The target is an HPt domain-containing protein from Clostridiaceae.

Target sequence: METVSCRYDIEGLAKDMEVDLTTISTLYSEYFLEMKENIYKSETLCAKEDYASLERIIHNIKGTSISLNIKDIYYTSLSLDNQLKNNKCEQATCGINTINELFNEAEKDIKEFFHQNGIEL

Starting nanobody, numbered sequentially like the target: QVQLQESGGGLVQPGGSLRLSCAASGDISNSIYNGWYRQSPGKQRELVATIRIGGYTYHVYSVKGRFTISRENAKNAWYLQMNSLKPEDTGVYYCHALYKGKGASWGQGTQVTVSS

Backbone model:
């Protein structure tokens, strides 16, 4: 089977953590569930203009994404978190939409990486 | 390199409780993950729970609702509260940390035995 390059350094994280791919896959599987919930909550909070609660969700997305080497979501959420902390909330819908688009692509790429390594998420 | 030492293991009857502690020799405020793993006889080491910056926790399904991971940065320590223990929880429990730029550190392990 031809190897498809994953844009995220999953193998480097597993090496750094000194765990196998099966173990680290459980962290990515939990991340997918959490992200789906957090993106839905973010959209709801943004529609309610509850930017304080939204900032807390975006802050969590930022932390969980960098901990799994998902750098594109990390940098997007870092930017949005900083805007929310400074009461610059006009870009929130755009930022949430960008995070959602990046997450859909990340989920696809990460699941394919694990599938090629014999692990189904 | 940060050194880790577990404590709190022991022998307990089914339904009992134990609290594991992991003491780190250095500052844990920069750790990406702090966690607990266990190794049952004849099996590979498996993840039990993790906690990361921001207080986000993850517990594997088999321990959800029974075990709780927590972290005290001021004491350079994290914990695993284990309630409603079952014989299948028997094993050697290792604390683990991943530090930005420094890689992983592991404790030497503490035995937990759940037996009548």
């Amino acid at each position: 089977m031809e190897t498809v390059s994953c844009r995220y350094d999953i193998e480097g994280l597993a090496k750094d953590m000194e765990v196998d791919l099966t173990t680290i896959s459980t962290l990515y599987s939990e991340y997918f569930l959490e992200m789906k919930e957090n993106i839905y909550k973010s959209e709801t909070l943004c529609a309610k203009e509850d930017y304080a609660s939204l900032e807390r969700i975006i802050h969590n997305i930022k932390g969980t994404s960098i901990s799994l080497n998902i750098k594109d979501i990390y940098y997007t959420s870092l930017s949005l978190d900083n805007q929310l902390k400074n009461n610059k909330c006009e870009q929130a819908t755009c930022g949430i939409n960008t995070i959602n688009e990046l997450f859909n692509e990340a989920e696809k790429d990460i699941k394919e990486f694990f599938h090629q390594n014999g692990i189904e998420l | 390199q940060v050194q880790l030492q577990e404590s709190g293991g022991g022998l307990v009857q089914p339904g009992g409780s134990l609290r594991l502690s992991c003491a780190a020799s250095g500052d844990i405020s920069n750790s990406i993950y702090n966690g607990w793993y266990r190794q049952s006889p004849g099996k590979q080491r498996e993840l039990v729970a993790t906690i990361r910056i921001g207080g986000y926790t993850y517990h594997v399904y088999s321990v959800k609702g029974r075990f709780t991971i927590s972290r005290e940065n001021a004491k350079n320590a994290w914990y695993l509260q284990m309630n409603s223990l079952k014989p299948e929880d028997t094993g050697v429990y290792y604390c683990h940390a991943l530090y930005k730029g420094k890689g992983a550190s592991w404790g030497q392990g503490t035995q937990v035995t759940v037996s009548s």

All structures and binding effects described here were predicted by computer, and none is an experimental observation.

## Mutant 1: Arg52Leu, Tyr58Lys

Pairing Arg52Leu with Tyr58Lys in CDR2 left predicted binding about level. Leu52 gave up arginine's salt bridge to target Glu34 and lay against target Ser67. Lys58 took over that bridge, keeping tyrosine's contact with target Leu27 but losing Glu30. Moving the charge may have made this an even trade, and the starting design remained the parent.

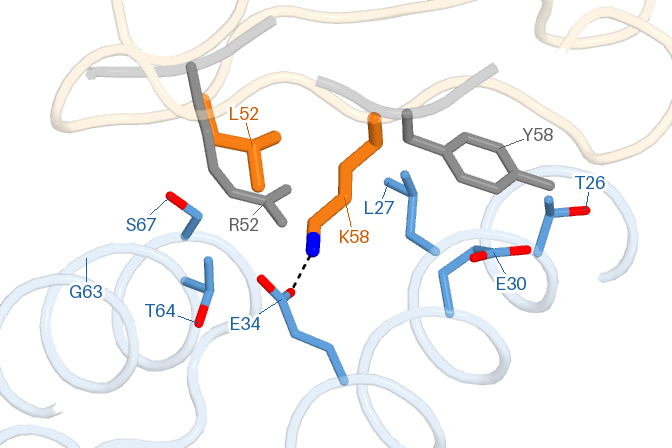
Arg52Leu and Tyr58Lys near target Leu27, Glu34 and Ser67, with old side chains gray, new ones orange and target residues blue. These views use one predicted model apiece and draw its polar contacts as dashes; the text follows the consensus of the predictions, so the two can differ.

## Mutant 2: Tyr56Met

Tyr56Met, also in CDR2, was predicted to boost binding. Tyrosine had rested against target Glu34 and Thr64, whereas methionine kept Thr64 and reached Asn60 in place of Glu34. A slim, flexible side chain perhaps fitted this helical surface more easily than a rigid ring. This mutant became the parent.

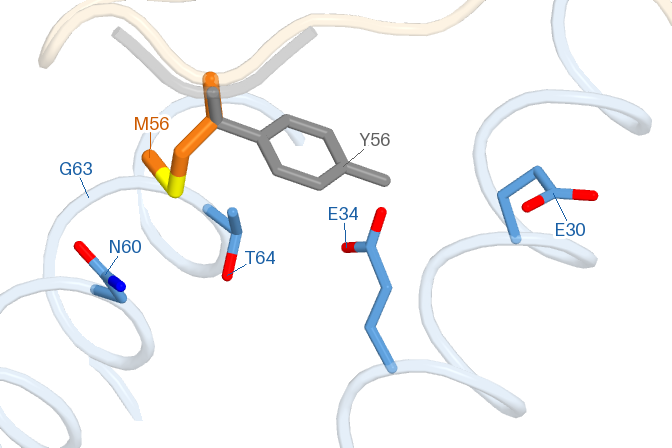
Tyr56Met beside target Glu34, Asn60 and Thr64.

## Mutant 3: Ile32Pro

The CDR1 mutation Ile32Pro was expected to hurt badly. Proline retained the contact with target Ser67 and added Gly63, but the nanobody moved. Its neighboring Tyr33 lost target Met17, Leu27 and a hydrogen bond to the Ser67 backbone, while picking up Leu68. Proline's constrained backbone probably kept the loop from seating that ring properly. The parent was retained.

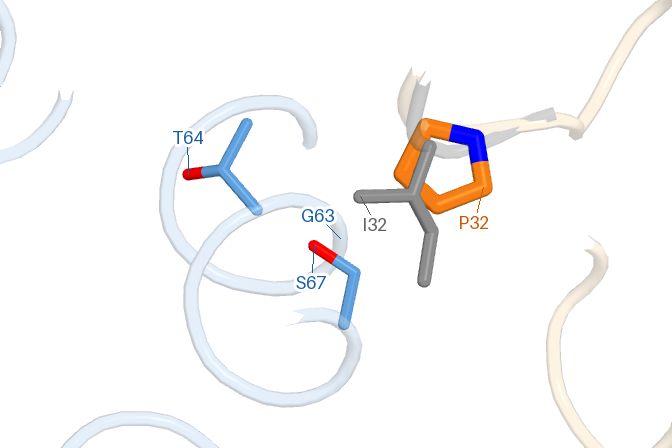
Ile32Pro near target Gly63 and Ser67, with the old binder overlaid on the new pose.

## Mutant 4: Tyr33His, Ile53Leu

With Tyr33His in CDR1 and Ile53Leu in CDR2, the score was essentially unchanged. Histidine preserved the contacts with target Met17 and Ser67, including the hydrogen bond, though it fell short of Leu27. Leu53, like isoleucine, only grazed the target around Gly63. A smaller aromatic ring thus seemed tolerable at 33, but neither mutation was kept.

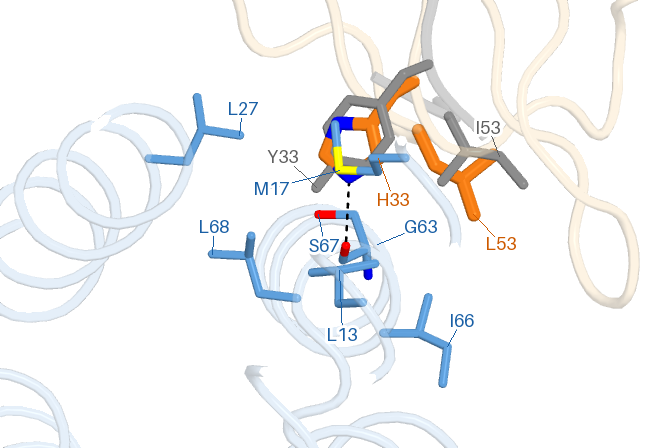
Tyr33His and Ile53Leu near target Met17, Leu27, Gly63 and Ser67.

## Mutant 5: Tyr33Lys, Leu98Ser

Combining Tyr33Lys with Leu98Ser in CDR3 was predicted to diminish binding sharply. No reliable placement emerged, so the new contacts were unknown. In the parent, both residues had covered target Met17, with Tyr33 also reaching Leu27 and Ser67, and Leu98 reaching Asp16. Charged and small polar replacements plausibly suited this greasy patch poorly. The pair was discarded.

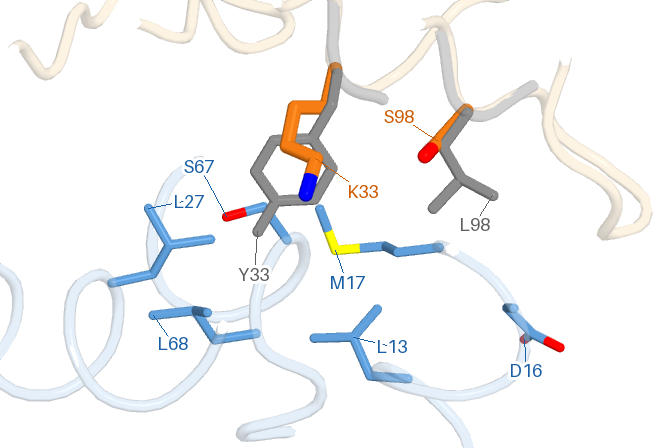
Tyr33Lys and Leu98Ser overlaid on the parent's pose, near target Asp16, Met17 and Leu27.

## Mutant 6: Lys102Arg

Lys102Arg in CDR3 was expected neither to help nor to hurt. Neither side chain made lasting contact with the target, and the positive charge was conserved, so there was presumably little to gain or lose. The parent stayed the same.

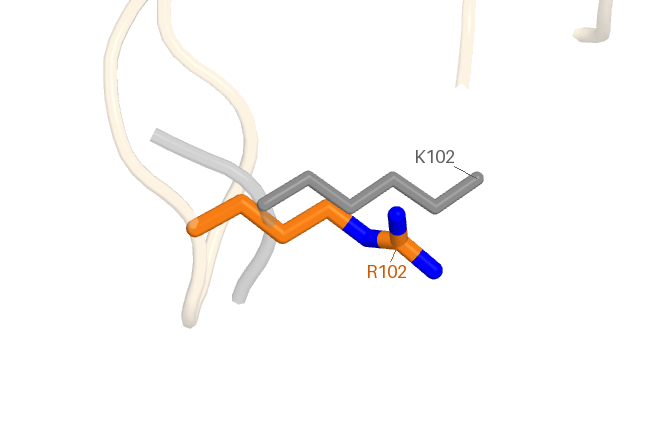
Lys102Arg, with no target residue close enough to be drawn.

## Mutant 7: Ile32Pro, Tyr33Asn

Ile32Pro together with Tyr33Asn was far inferior by the score. Proline again met target Gly63 and Ser67, while asparagine merely brushed Leu27, surrendering tyrosine's other contacts. The binder's Tyr58 also lost Leu27. Because proline alone had already been very costly, asparagine's share was uncertain. Both were dropped.

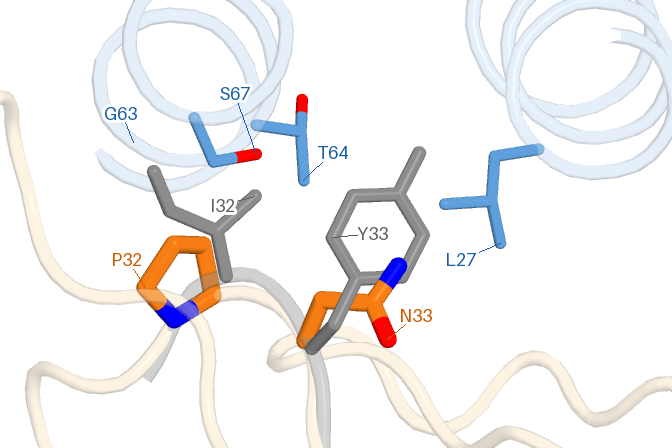
Ile32Pro and Tyr33Asn near target Leu27, Gly63 and Ser67, with the old binder overlaid on the new pose.

## Mutant 8: Tyr33Ser, Tyr58Ser

A steep fall in predicted binding followed Tyr33Ser and Tyr58Ser, and the complex could not be modelled with confidence. Both tyrosines had leaned on target Leu27, with Tyr33 extending to Met17 and Ser67 and Tyr58 to Glu30. Two serines were probably too short to cover that surface. The parent was kept.

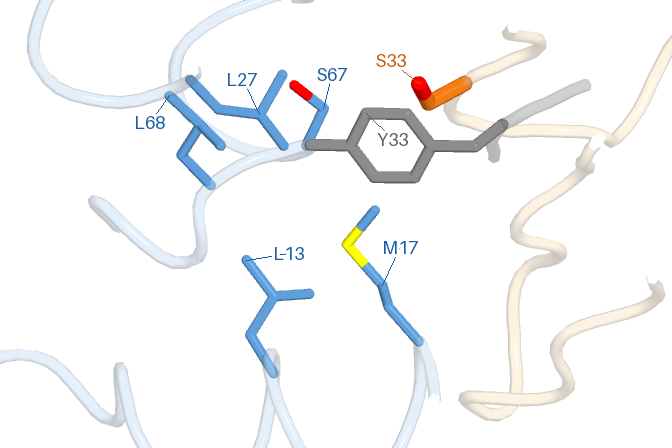
Tyr33Ser near target Met17, Leu27 and Ser67.

## Mutant 9: Ile32Leu, Tyr33Lys, Thr50Val

The combination of Ile32Leu, Tyr33Lys and Thr50Val was expected to hurt severely, and it too lacked a dependable pose. Ile32 had touched target Ser67, and Thr50 in CDR2 had only skimmed Leu27. Those two substitutions were conservative, making lysine in place of the ring at 33 the likeliest cause, although it was not isolated. None was retained.

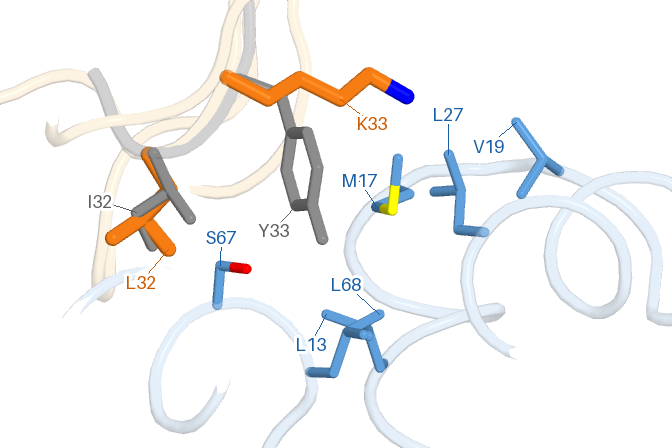
Ile32Leu and Tyr33Lys overlaid on the parent's pose, near target Met17, Leu27 and Ser67.

## Mutant 10: Ile53Thr, Gly103Ser

Ile53Thr plus Gly103Ser in CDR3 was predicted to diminish binding greatly. Thr53 lost isoleucine's faint contact with target Gly63 and Ser67, while Ser103 brushed target Met17 as well as Asp16. The nanobody shifted, its Tyr33 losing Met17 and the Ser67 hydrogen bond, and its framework Tyr37 losing target Val19. The small local changes did not explain this movement, and the parent stood.

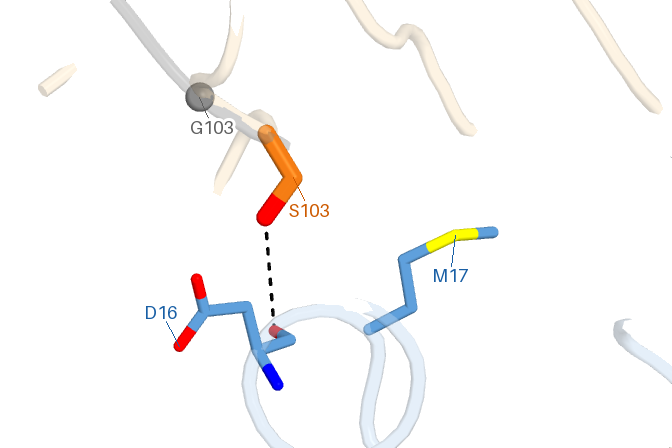
Gly103Ser near target Asp16 and Met17, with the old binder overlaid on the new pose.

## Mutant 11: Gly54Ser

On its own, Gly54Ser in CDR2 was inferior by the score. Glycine had made no persistent contact, whereas serine pressed against target Gly63. The added contact did not account for the loss; the loop may have needed glycine's backbone freedom, or lacked room beside the helix. Glycine stayed.

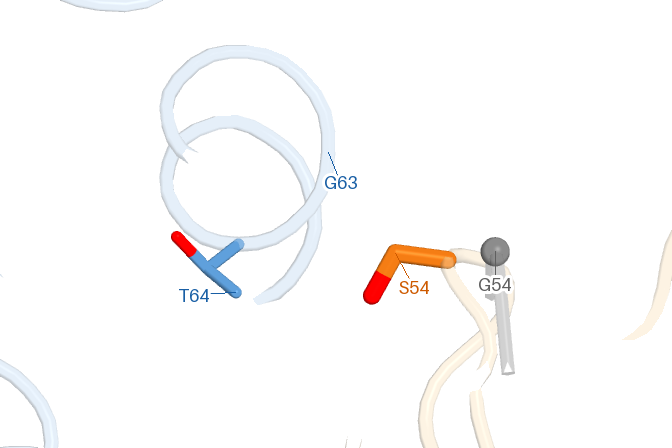
Gly54Ser beside target Gly63 and Thr64.

## Mutant 12: Arg52Phe, Ile53Leu, Lys102Arg

Together, Arg52Phe, Ile53Leu and Lys102Arg were expected to help. Phe52 exchanged the salt bridge to target Glu34 for packing against Leu27, Ser67 and Leu68. Leu53 settled onto target Gly63 and made a backbone hydrogen bond to Ser67, while Arg102 remained clear of the target.

The nanobody repositioned. Its Tyr33 left target Leu27 and Ser67 and hydrogen-bonded to the Asp16 backbone, its Ile32 gained a backbone hydrogen bond to Ser67, and its Tyr37 bonded to the target's Met17 backbone. Burying a ring against two leucines was a plausible source of the gain, though Phe52 was never tested alone. All three mutations entered the new parent.

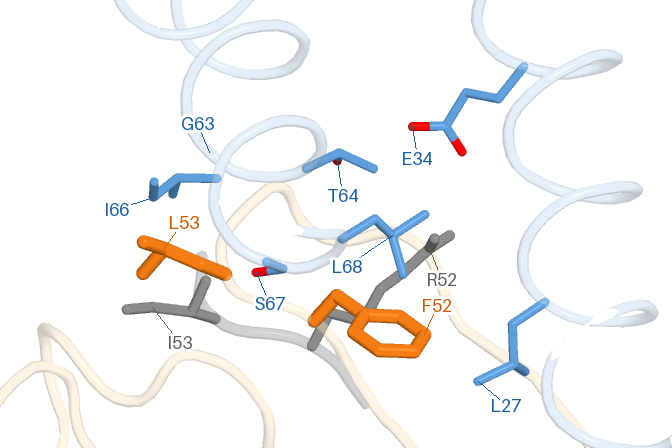
Arg52Phe and Ile53Leu near target Leu27, Gly63, Ser67 and Leu68.

## Mutant 13: Leu53Arg, Met56Lys, Leu98Tyr

Introducing Leu53Arg, Met56Lys and Leu98Tyr gave a design far inferior by the score. Lys56 formed a salt bridge with target Glu34 but lost methionine's contacts with Glu30 and Tyr31. Tyr98 added a hydrogen bond to target Asp16 and contact with Met17. Arg53, however, disengaged from target Gly63 and Ser67, and the nanobody shifted, losing the hydrogen bonds recently gained by its Ile32, Tyr33 and Tyr37. The new polar interactions apparently could not compensate, so the parent was kept.

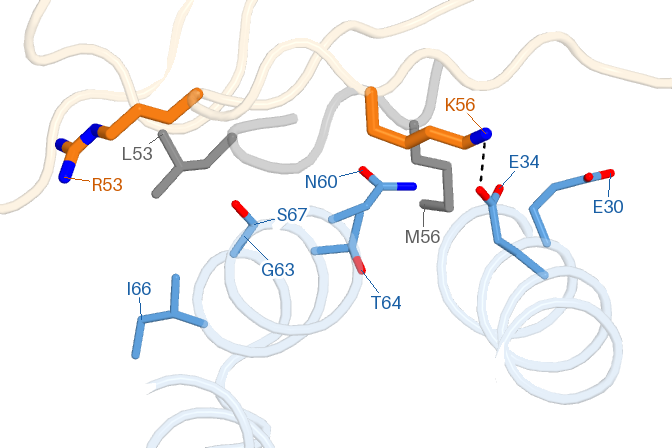
Leu53Arg and Met56Lys near target Glu34, Gly63, Thr64 and Ser67.

## Mutant 14: Tyr33Phe, Gly54Tyr

Tyr33Phe with Gly54Tyr was predicted to diminish binding. Phe33 lacked the hydroxyl for bonding to target Asp16, but added Leu27 and Ser67 to its Met17 contact. Tyr54 lay across target His59, Lys62 and Gly63. The nanobody moved, and its framework lost the Tyr37 hydrogen bond, the Arg45 salt bridge to target Glu18 and the Leu47 contact with target Thr23. Bulk at 54 may have levered it out of place. Neither mutation was carried forward.

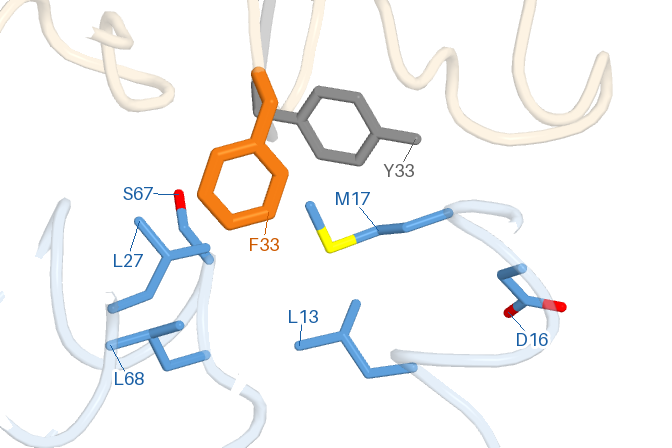
Tyr33Phe near target Asp16, Met17, Leu27 and Ser67.

## Mutant 15: Thr50Ile, Phe52Met, Gly54Ser

The CDR2 mutations Thr50Ile, Phe52Met and Gly54Ser were expected to hurt considerably. Ile50 and Met52 both lost touch with target Leu27, though methionine kept Ser67 and Leu68. Ser54 sat against target Asn60, Gly63 and Thr64, hydrogen-bonding to the last. Thinner cover over Leu27 and the loss of glycine could each have contributed. The parent was unchanged.

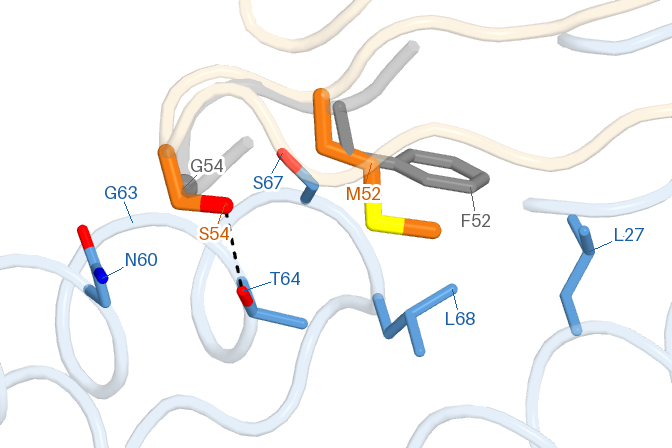
Phe52Met and Gly54Ser near target Leu27, Thr64, Ser67 and Leu68.

## Mutant 16: Gly54Ser

Tested alone in the current parent, Gly54Ser was predicted to diminish binding steeply. Where glycine had just skirted the target helix, serine contacted Gly63 and hydrogen-bonded to Thr64. Meanwhile the binder's Leu53 lost both Gly63 and its bond to Ser67, and Arg45 lost its salt bridge to target Glu18. Even a small side chain seemed to disturb the loop's seating, so glycine was retained.

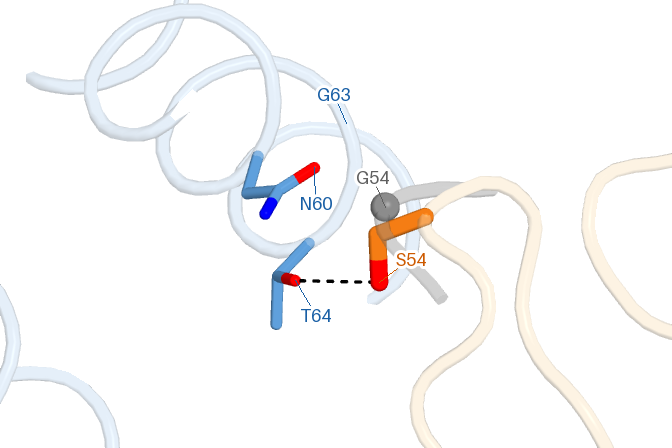
Gly54Ser beside target Asn60, Gly63 and Thr64.

## Mutant 17: Ile32Leu, Tyr33Phe

The CDR1 pair Ile32Leu and Tyr33Phe was superior by the score. Leu32 kept the backbone hydrogen bond and contact with target Ser67 and also reached Ile66. Phe33 traded the Asp16 hydrogen bond for packing across target Met17, Leu27 and Ser67, and the binder's Phe52 gained target Thr64. Fuller nonpolar cover probably helped, though the two contributions could not be separated. Both were kept.

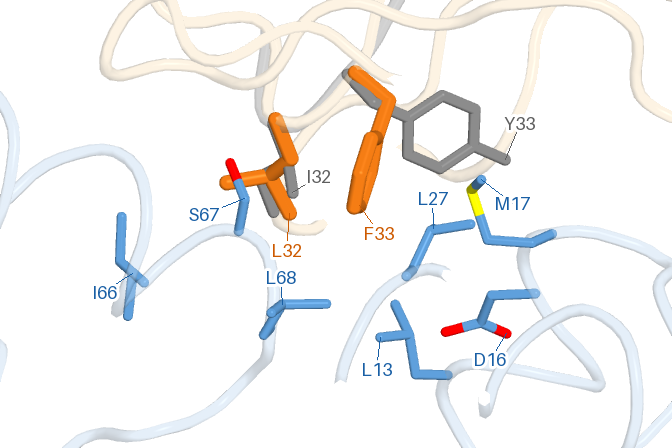
Ile32Leu and Tyr33Phe near target Met17, Leu27, Ile66 and Ser67.

## What the predictions favored

Mutant 17 was the best design, far superior to the start by the score and with a confidently modelled interface. It carried Ile32Leu, Tyr33Phe, Arg52Phe, Ile53Leu, Tyr56Met and Lys102Arg.

Final sequence: QVQLQESGGGLVQPGGSLRLSCAASGDISNSLFNGWYRQSPGKQRELVATIFLGGMTYHVYSVKGRFTISRENAKNAWYLQMNSLKPEDTGVYYCHALYKGRGASWGQGTQVTVSS

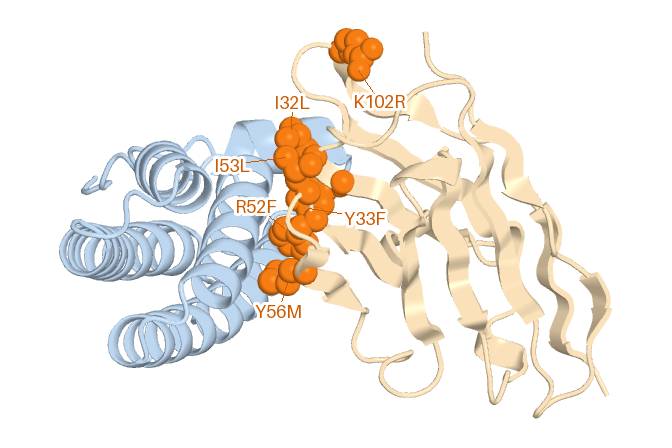
The final complex, with the target pale blue, the binder pale orange and side chains differing from the start as orange spheres.

The predictions favored aromatic rings at binder positions 33 and 52, covering target Met17, Leu27, Ser67 and Leu68. Beside them, leucines at 32 and 53 contacted target Ile66 and Gly63, respectively, while their backbones hydrogen-bonded to Ser67. Position 54 did best as glycine, and 56 as a flexible methionine against target Glu30, Tyr31, Glu34 and Thr64.

Around this core, the binder's Tyr58 and Leu47 covered target Thr23, Thr26 and Leu27, and its Leu98 met target Asp16 and Met17. Framework Tyr37, Arg45 and Trp106 held the target from Met17 to Val19 but were never varied. Lysine and arginine appeared interchangeable at 102.

The predictions argued against proline at 32 and against every side chain tried at 54. They also disfavored nonaromatic polar residues at 33 and polar ones at 53, although these were only tested alongside other mutations. A salt bridge to target Glu34 appeared dispensable, and extra hydrogen bonds were not worth disturbing the nonpolar packing and backbone bonds around target Leu27 and Ser67.